Editing a nanobody against a PepSY domain-containing protein

The target is a PepSY domain-containing protein from Methylocystaceae, possibly a single domain of it: MARRADPSGGVDCLNGREARRAIAEKRAVTLAQALRTARDAWPGEVIDYRLCTYDGRVAYELTLLADDGRVGRVRVSASDGALLGVR

The binder starts as this nanobody, numbered sequentially along the chain: QVQLVQSGGGLVQAGGSLRLSCAASVRLFDDFIFGWYRQAPGKQRELVADILFDGSTNYADSGKGRFTISRDNAKNTVYLQMNRLKPEDTAVYYCHALLGFGGIPNAWGQGTQVTVSS

This is the structural model for those sequences.
Amino acid sequence: MARRADPSGGVDCLNGREARRAIAEKRAVTLAQALRTARDAWPGEVIDYRLCTYDGRVAYELTLLADDGRVGRVRVSASDGALLGVR
Amino acid sequence: QVQLVQSGGGLVQAGGSLRLSCAASVRLFDDFIFGWYRQAPGKQRELVADILFDGSTNYADSGKGRFTISRDNAKNTVYLQMNRLKPEDTAVYYCHALLGFGGIPNAWGQGTQVTVSS
Repeated sequence: MARRADPSGGVDCLNGREARRAIAEKRAVTLAQALRTARDAWPGEVIDYRLCTYDGRVAYELTLLADDGRVGRVRVSASDGALLGVR
Repeated sequence: QVQLVQSGGGLVQAGGSLRLSCAASVRLFDDFIFGWYRQAPGKQRELVADILFDGSTNYADSGKGRFTISRDNAKNTVYLQMNRLKPEDTAVYYCHALLGFGGIPNAWGQGTQVTVSS
């Protein structure tokens, strides 16, 4: 199945095996660091995470559920651990 | 699905130790992130510690230096060793499992009471 190009700069998420390998091989800041950054930005339970390429840069995409039921999506740079956004 | 069966806990005097266990009935145990959360009456559930698939860990400040999370992939079991317990550690403790990547829904254990008397 051919992947359709994303006209907004190409988003491509690693599958779980690829992502866990990249993290284990230290090609990104640690997932532990990304979790700390995300929890500081959106306190709550982490319910999902992904490692994706955005405009040629790699970032963690973390999904967090707050106690009041609000869901936040937190993007963290894989290269330096910086918070890139919350929505 | 993921089933998490907790054991351990109970009543202990301040300064004492407890070890909590969480046995996971899952495929791909090695790929999961596991964590321990706790909830005291009237308070929000809070992270105590987590342990990632590569063995790396995070600890909340409240238990740092006193608590140790570990995993035994051969036994599909996660542990929380709690030392130098304080009355402020009194809470219901929950284990938590997360696969990620849009995988199966995360899961919670049933909870176990830890009570620390002064």

All structures and binding effects here are computed estimates that only experiments could confirm.

Each design is compared with the parent sequence, the best one so far, and we begin with L98G. Binder Leu98, in the CDR3 loop, rests against target Val46, Ile47 and Tyr49. The prediction is a large regression from the parent sequence. No reliable binding arrangement emerges, probably because glycine has no side chain to cover this hydrophobic stretch of strand.

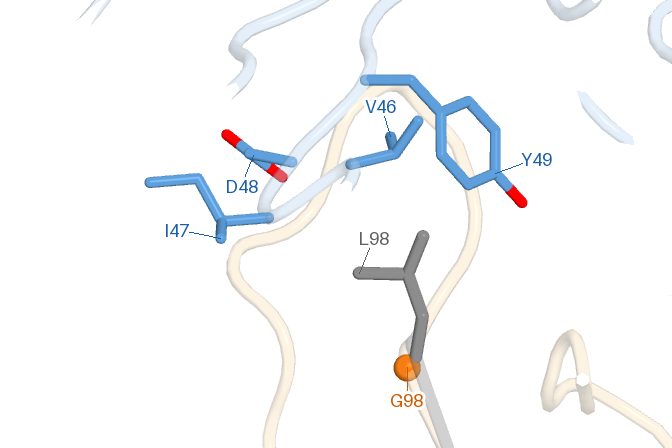
L98G laid onto the parent's pose, with the old side chain gray, the new residue orange, and target Val46, Ile47, Asp48 and Tyr49 blue. Each close-up shows one of several predicted models, with close polar atoms joined by dashes; the discussion ignores those that don't recur across predictions.

D31Q changes a CDR1 aspartate that lies against target Arg20 and forms a salt bridge with it. Under this edit, predicted binding is worse. Gln31 still touches the arginine and hydrogen bonds to it, which suggests that a neutral partner does not make up for the lost negative charge.

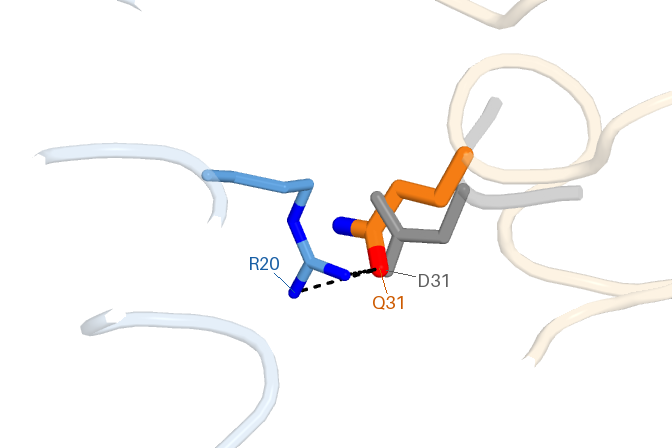
D31Q beside target Arg20.

L98Q/L99I edits two CDR3 neighbours: Leu98, on target Val46, Ile47 and Tyr49, and Leu99, which only grazes target Arg20 and Tyr49. The binder carrying both is expected to underperform the parent sequence by a wide margin. Its placement becomes uncertain. A polar amide on the hydrophobic patch is a plausible cause, though the two edits cannot be separated.

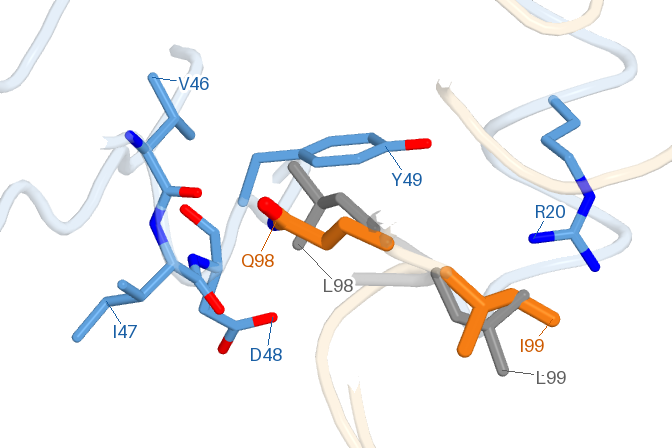
L98Q/L99I laid onto the parent's pose, near target Arg20 and Val46 through Tyr49.

F53R replaces a CDR2 ring that sits against target Arg20, Ile23 and Leu31. Judged against the parent sequence, this variant's modelled hold is far looser, with no dependable pose. Arginine probably suits the two hydrophobic residues poorly, and it would bring a positive charge close to the target's own arginine.

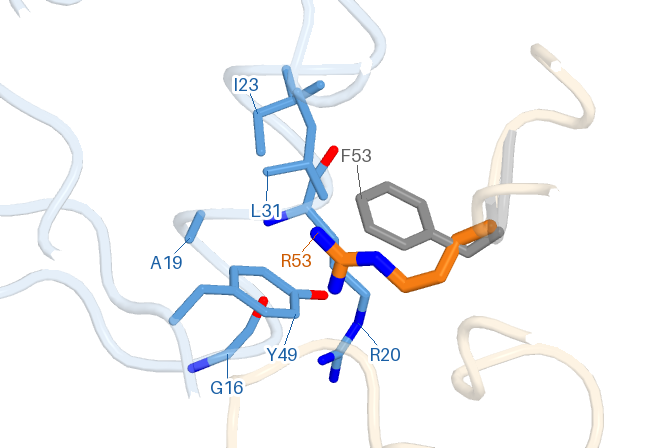
F53R laid onto the parent's pose, with target residues including Arg20, Ile23 and Leu31.

D31N/G102Y alters both the binder's salt bridge partner for target Arg20 and a CDR3 glycine whose backbone hydrogen bonds to target Asp48. The computed result is a large step down from the parent sequence, and the complex cannot be modelled with confidence. Lost charge, added bulk in the loop, or both could be responsible.

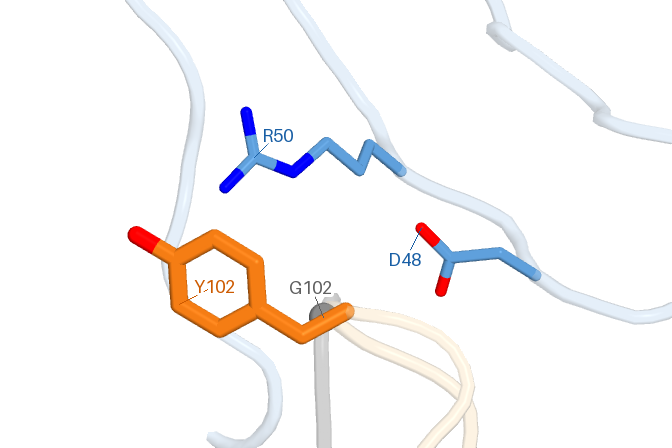
G102Y beside target Asp48 and Arg50.

I33P edits a CDR1 isoleucine in contact with target Tyr49. With this edit, binding is predicted to be far worse, and no trustworthy pose remains. Proline restricts the backbone and lacks an amide hydrogen, so it may distort the end of the loop as well as giving up the isoleucine's contact.

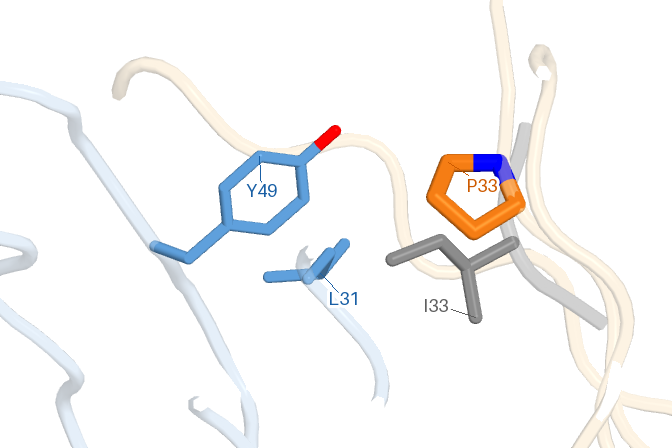
I33P beside target Leu31 and Tyr49.

L52I/L99W changes CDR2 Leu52, which meets target Leu31, Ala32 and Leu35, and CDR3 Leu99, which brushes target Arg20 and Tyr49. This binder is predicted to outperform the parent sequence, and both edits carry forward. Ile52 keeps target Leu31 and Ala32 but leaves Leu35, while Trp99 now lies against target Arg20. Binder Asn58 loses its packing against target Arg36. A broad indole ring is a good partner for arginine and may explain the gain, but neither edit is tested alone.

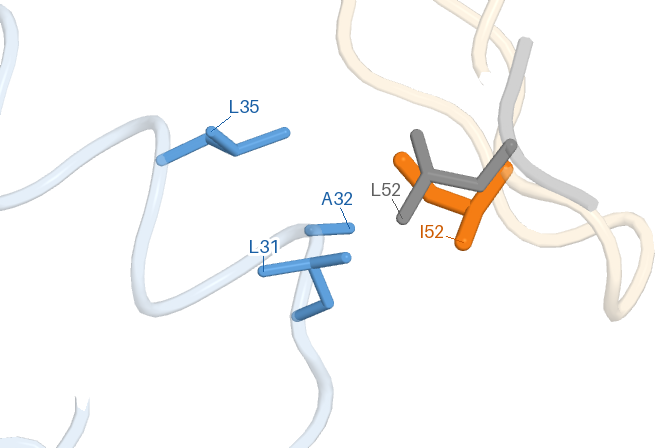
L52I beside target Leu31, Ala32 and Leu35.

H96K/F101S edits CDR3 twice. His96 touches and hydrogen bonds to target Glu45, while Phe101 contacts target Asn15, Gly16, Ala19, Tyr49 and Arg50. Relative to the parent sequence, the computed hold is much looser. Lys96 gains a salt bridge to target Glu45 and a hydrogen bond to the backbone of target Val46. Ser101 keeps the backbone hydrogen bonds to target Asp48 and Tyr49 but packs only against Asn15. Binder Leu98 and Trp99 also lose their packing with target Tyr49 and Arg20, respectively. The new polar bonds apparently cannot repay so much lost packing, although either edit may contribute to the decline.

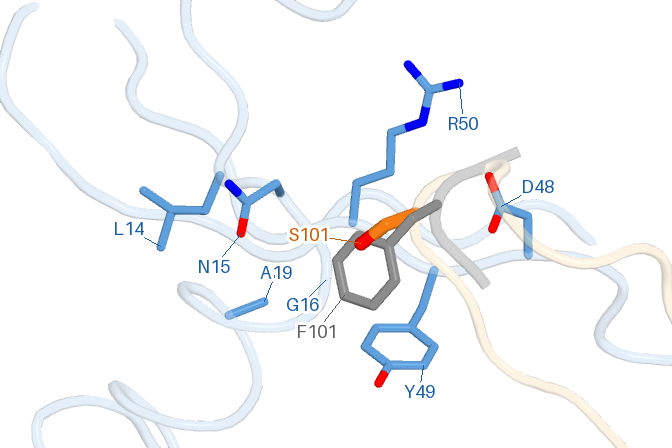
F101S among target residues including Asn15, Gly16, Ala19, Tyr49 and Arg50.

F53L returns to the CDR2 ring that meets target Arg20, Ile23 and Leu31. The prediction is a large regression from the parent sequence, without a convincing bound arrangement. Since leucine and arginine both fare badly, hydrophobicity alone seems insufficient, and the site probably favors the size and flat face of a ring.

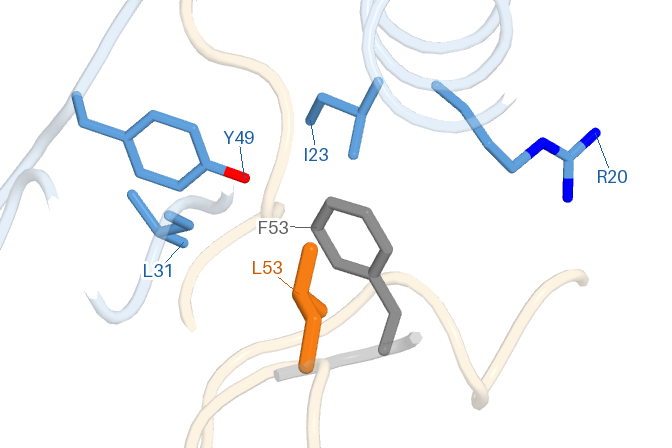
F53L beside target Arg20, Ile23, Leu31 and Tyr49.

L98I/W99L changes the leucine on target Val46, Ile47 and Tyr49 and the tryptophan on target Arg20. Under these edits, modelled binding is worse. Ile98 no longer reaches target Tyr49, and Leu99 makes a backbone hydrogen bond to that tyrosine but gives up the arginine. Binder Asn106 loses contacts with target Val46 and Ile47, while binder Asn58 regains target Arg36. Reduced packing at either edited position could account for the loss.

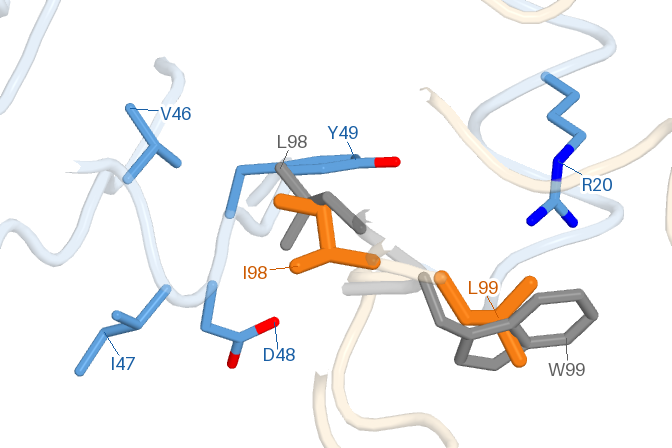
L98I/W99L near target Arg20 and Val46 through Tyr49.

L98T puts threonine in place of the same leucine over target Val46, Ile47 and Tyr49. The binder carrying it is expected to fall far short of the parent sequence and cannot be placed reliably. Threonine is shorter, partly polar and branched next to the backbone. Taken together, the variants at this position suggest a need for both leucine's reach and its hydrophobicity.

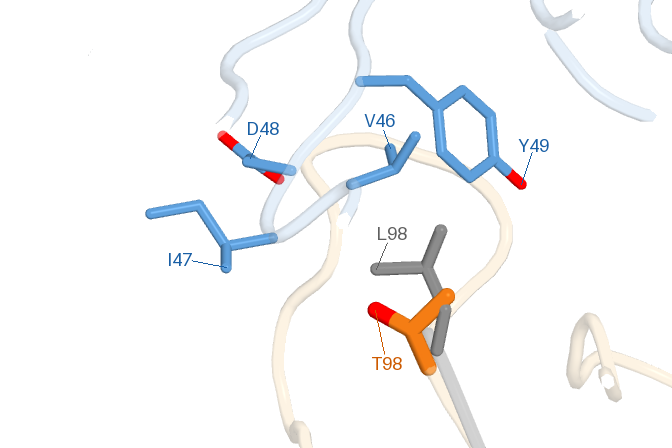
L98T laid onto the parent's pose, near target Val46, Ile47, Asp48 and Tyr49.

H96R/F101W replaces the histidine on target Glu45 and the phenylalanine lying between the target's Gly16 helix and Tyr49 strand. Judged against the parent sequence, the predicted hold is looser. Arg96 forms a salt bridge with target Glu45 and bonds to the Val46 backbone. Trp101 reaches target Leu51 and Tyr60 but loses Asn15 and the backbone hydrogen bond to Asp48. Contacts shift elsewhere too, with binder Asp31, Ile33 and Gln44 each losing some packing. The larger side chains may make the binder sit differently, though neither can be singled out.

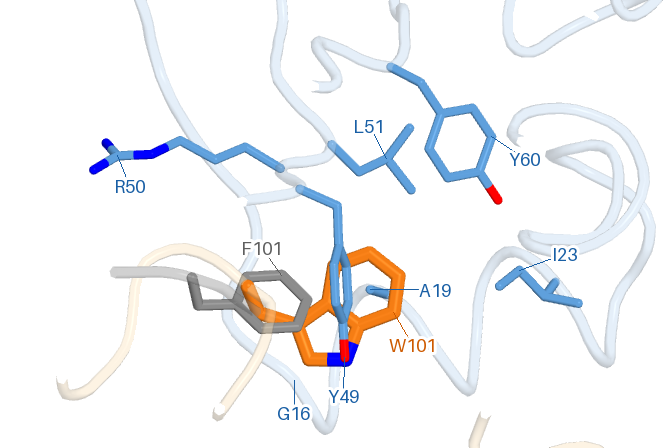
F101W among target residues including Gly16, Ala19, Tyr49, Leu51 and Tyr60.

G102L adds a side chain to the CDR3 glycine whose backbone bonds to target Asp48. The computed outcome is a large setback relative to the parent sequence. Leu102 keeps that bond and also leans on the aspartate, while binder Asn106 loses a hydrogen bond to the backbone of target Val46. The loop may need glycine's conformational freedom, or there may be a cost to crowding this charged surface.

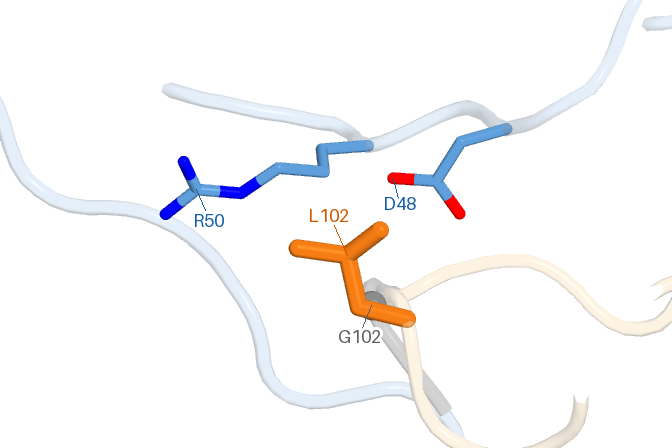
G102L beside target Asp48 and Arg50.

I52T edits the CDR2 isoleucine against target Leu31 and Ala32. With this edit, predicted binding is much worse. Thr52 touches the same two residues, but binder Asn58 loses its packing and hydrogen bond with target Ala32, and binder Trp99 comes away from target Arg20. A hydroxyl probably suits this hydrophobic helix face poorly, even when the neighbours stay the same.

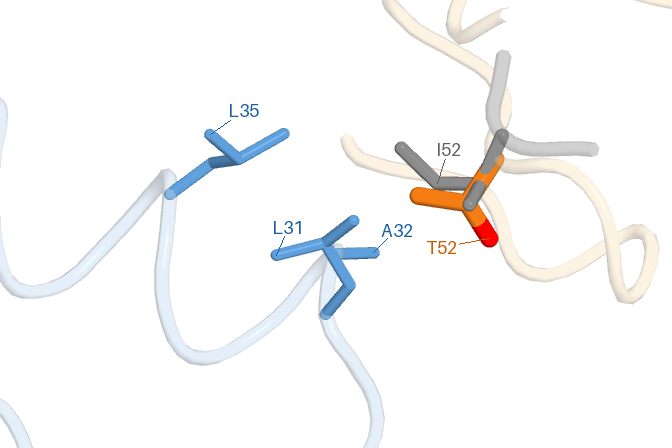
I52T beside target Leu31, Ala32 and Leu35.

I33M changes the CDR1 isoleucine, which in the current parent touches target Leu31 and Tyr49. This binder is predicted to outperform the parent sequence, and the edit is kept. Met33 retains target Tyr49 and trades Leu31 for Leu35 and Val46. Binder Phe53, Asn58 and Leu98 gain packing, while binder His96 leaves target Glu45 and binder Asn106 loses its bond to target Val46. The longer, flexible side chain probably fits better between the target's helix and strand.

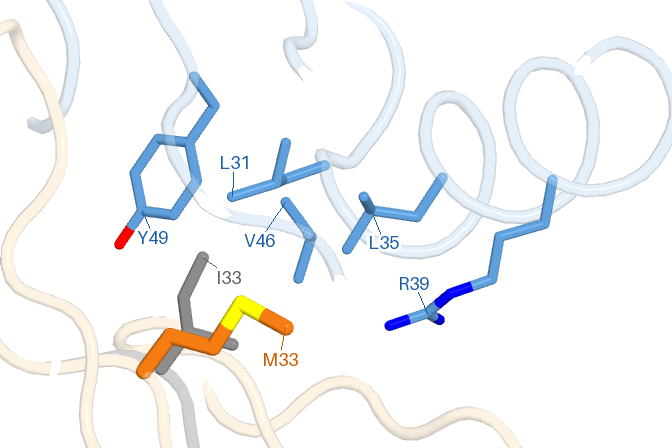
I33M among target Leu31, Leu35, Arg39, Val46 and Tyr49.

S56N edits a CDR2 serine in only glancing contact with target Thr30 and Ala32. Compared with the parent sequence, the modelled hold is firmer, so this design becomes the parent. Asn56 remains just as peripheral. The salt bridge between binder Asp31 and target Arg20, seen at the start but absent from the preceding parent's model, reappears. The local contacts do not explain the gain.

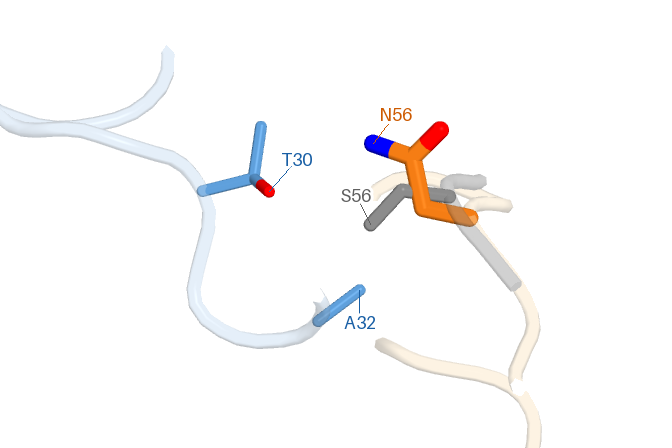
S56N beside target Thr30 and Ala32.

G100R replaces a CDR3 glycine that lightly brushes target Asp48 and Tyr49. The prediction is a large regression from the parent sequence, leaving the bound position uncertain. A long, positive side chain may be hard to fit near target Arg20 and Arg21, or the loop may depend on glycine to turn.

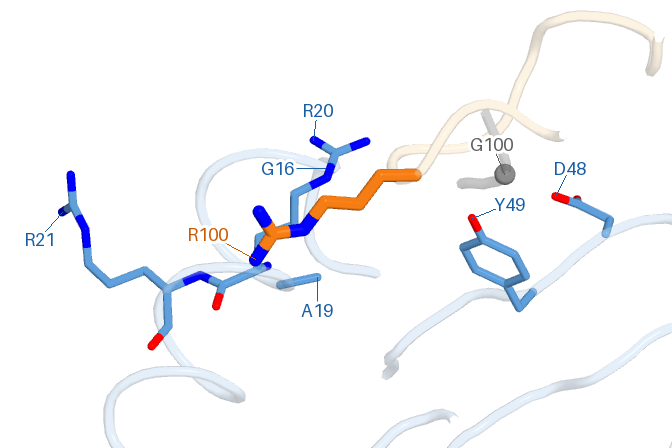
G100R laid onto the parent's pose, with target residues including Arg20, Arg21, Asp48 and Tyr49.

N56T changes the CDR2 asparagine that skims target Thr30 and Ala32. Under this edit, computed binding is far worse. Thr56 now presses on target Ala32, and binder Trp99 gains a backbone hydrogen bond to target Arg20. However, binder Asn58 loses its bond to the backbone of target Ala32, and binder Leu47 and Phe53 part from target Arg39 and Ile23, respectively. The branched threonine may nudge the binder away from more useful contacts.

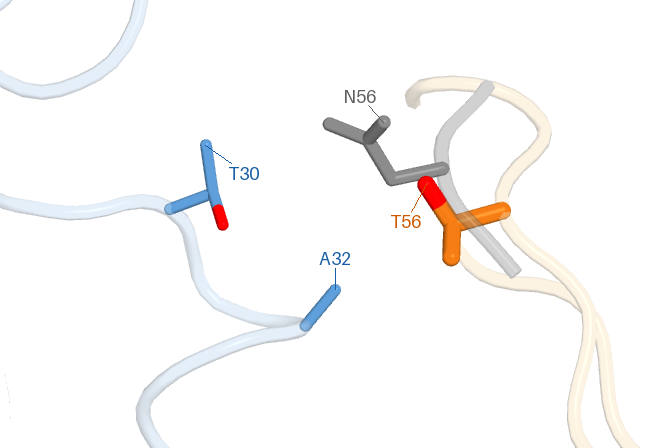
N56T beside target Thr30 and Ala32.

G102Y, now on its own, edits the glycine whose backbone bonds to target Asp48. The binder carrying it is expected to underperform the parent sequence greatly. Tyr102 touches and hydrogen bonds to target Arg50, but the bond to Asp48 is gone. Leucine and tyrosine both add packing here and both fare badly, which suggests that the loop's shape relies on glycine.

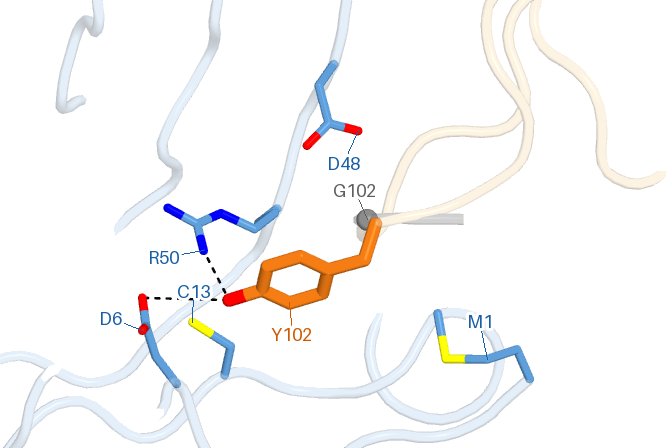
G102Y with target residues including Asp48 and Arg50.

The best design overall is I33M/L52I/S56N/L99W, which has a confidently modelled interface and is predicted to bind far better than the starting nanobody: QVQLVQSGGGLVQAGGSLRLSCAASVRLFDDFMFGWYRQAPGKQRELVADIIFDGNTNYADSGKGRFTISRDNAKNTVYLQMNRLKPEDTAVYYCHALWGFGGIPNAWGQGTQVTVSS

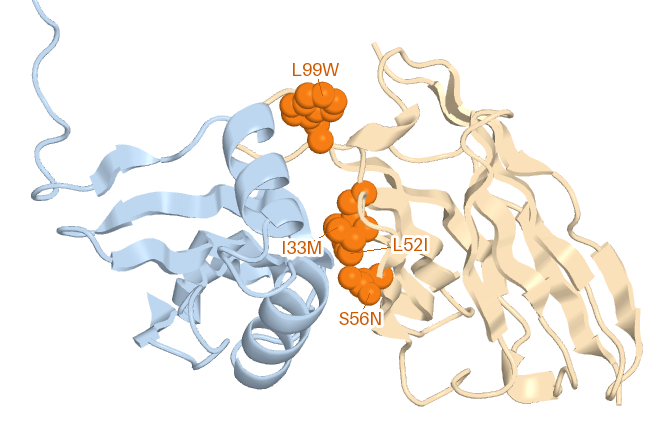
The whole final complex, with the target pale blue, the binder pale orange and the side chains that differ from the start as orange spheres.

The predictions favor a binder that covers this target's hydrophobic helix and strand surfaces with closely fitted side chains. On the binder, that means methionine at 33 for target Leu35 and Tyr49, an aliphatic residue at 52 for target Leu31 and Ala32, and leucine at 98 for target Val46, Ile47 and Tyr49. Phenylalanine is favored at 53, against target Arg20, Ile23 and Leu31. It also appears to suit 101, as tryptophan does 99 beside target Arg20, though both of those preferences rest on paired edits.

Around this core, the predictions favor binder Asp31 opposite target Arg20, asparagine at 56, and glycines at 100 and 102 in a CDR3 whose backbone bonds to target Asp48 and Tyr49. The salt bridge from binder Asp50 to target Arg39 and the hydrogen bonds from binder Asn58 to target Ala32 and Arg36 are present in the final model, but no edit tests them directly. The changes to avoid are small or polar residues in the hydrophobic core, proline at 33, leucine at 53, threonine at 56, and bulky side chains in place of those two glycines, even when they add a contact.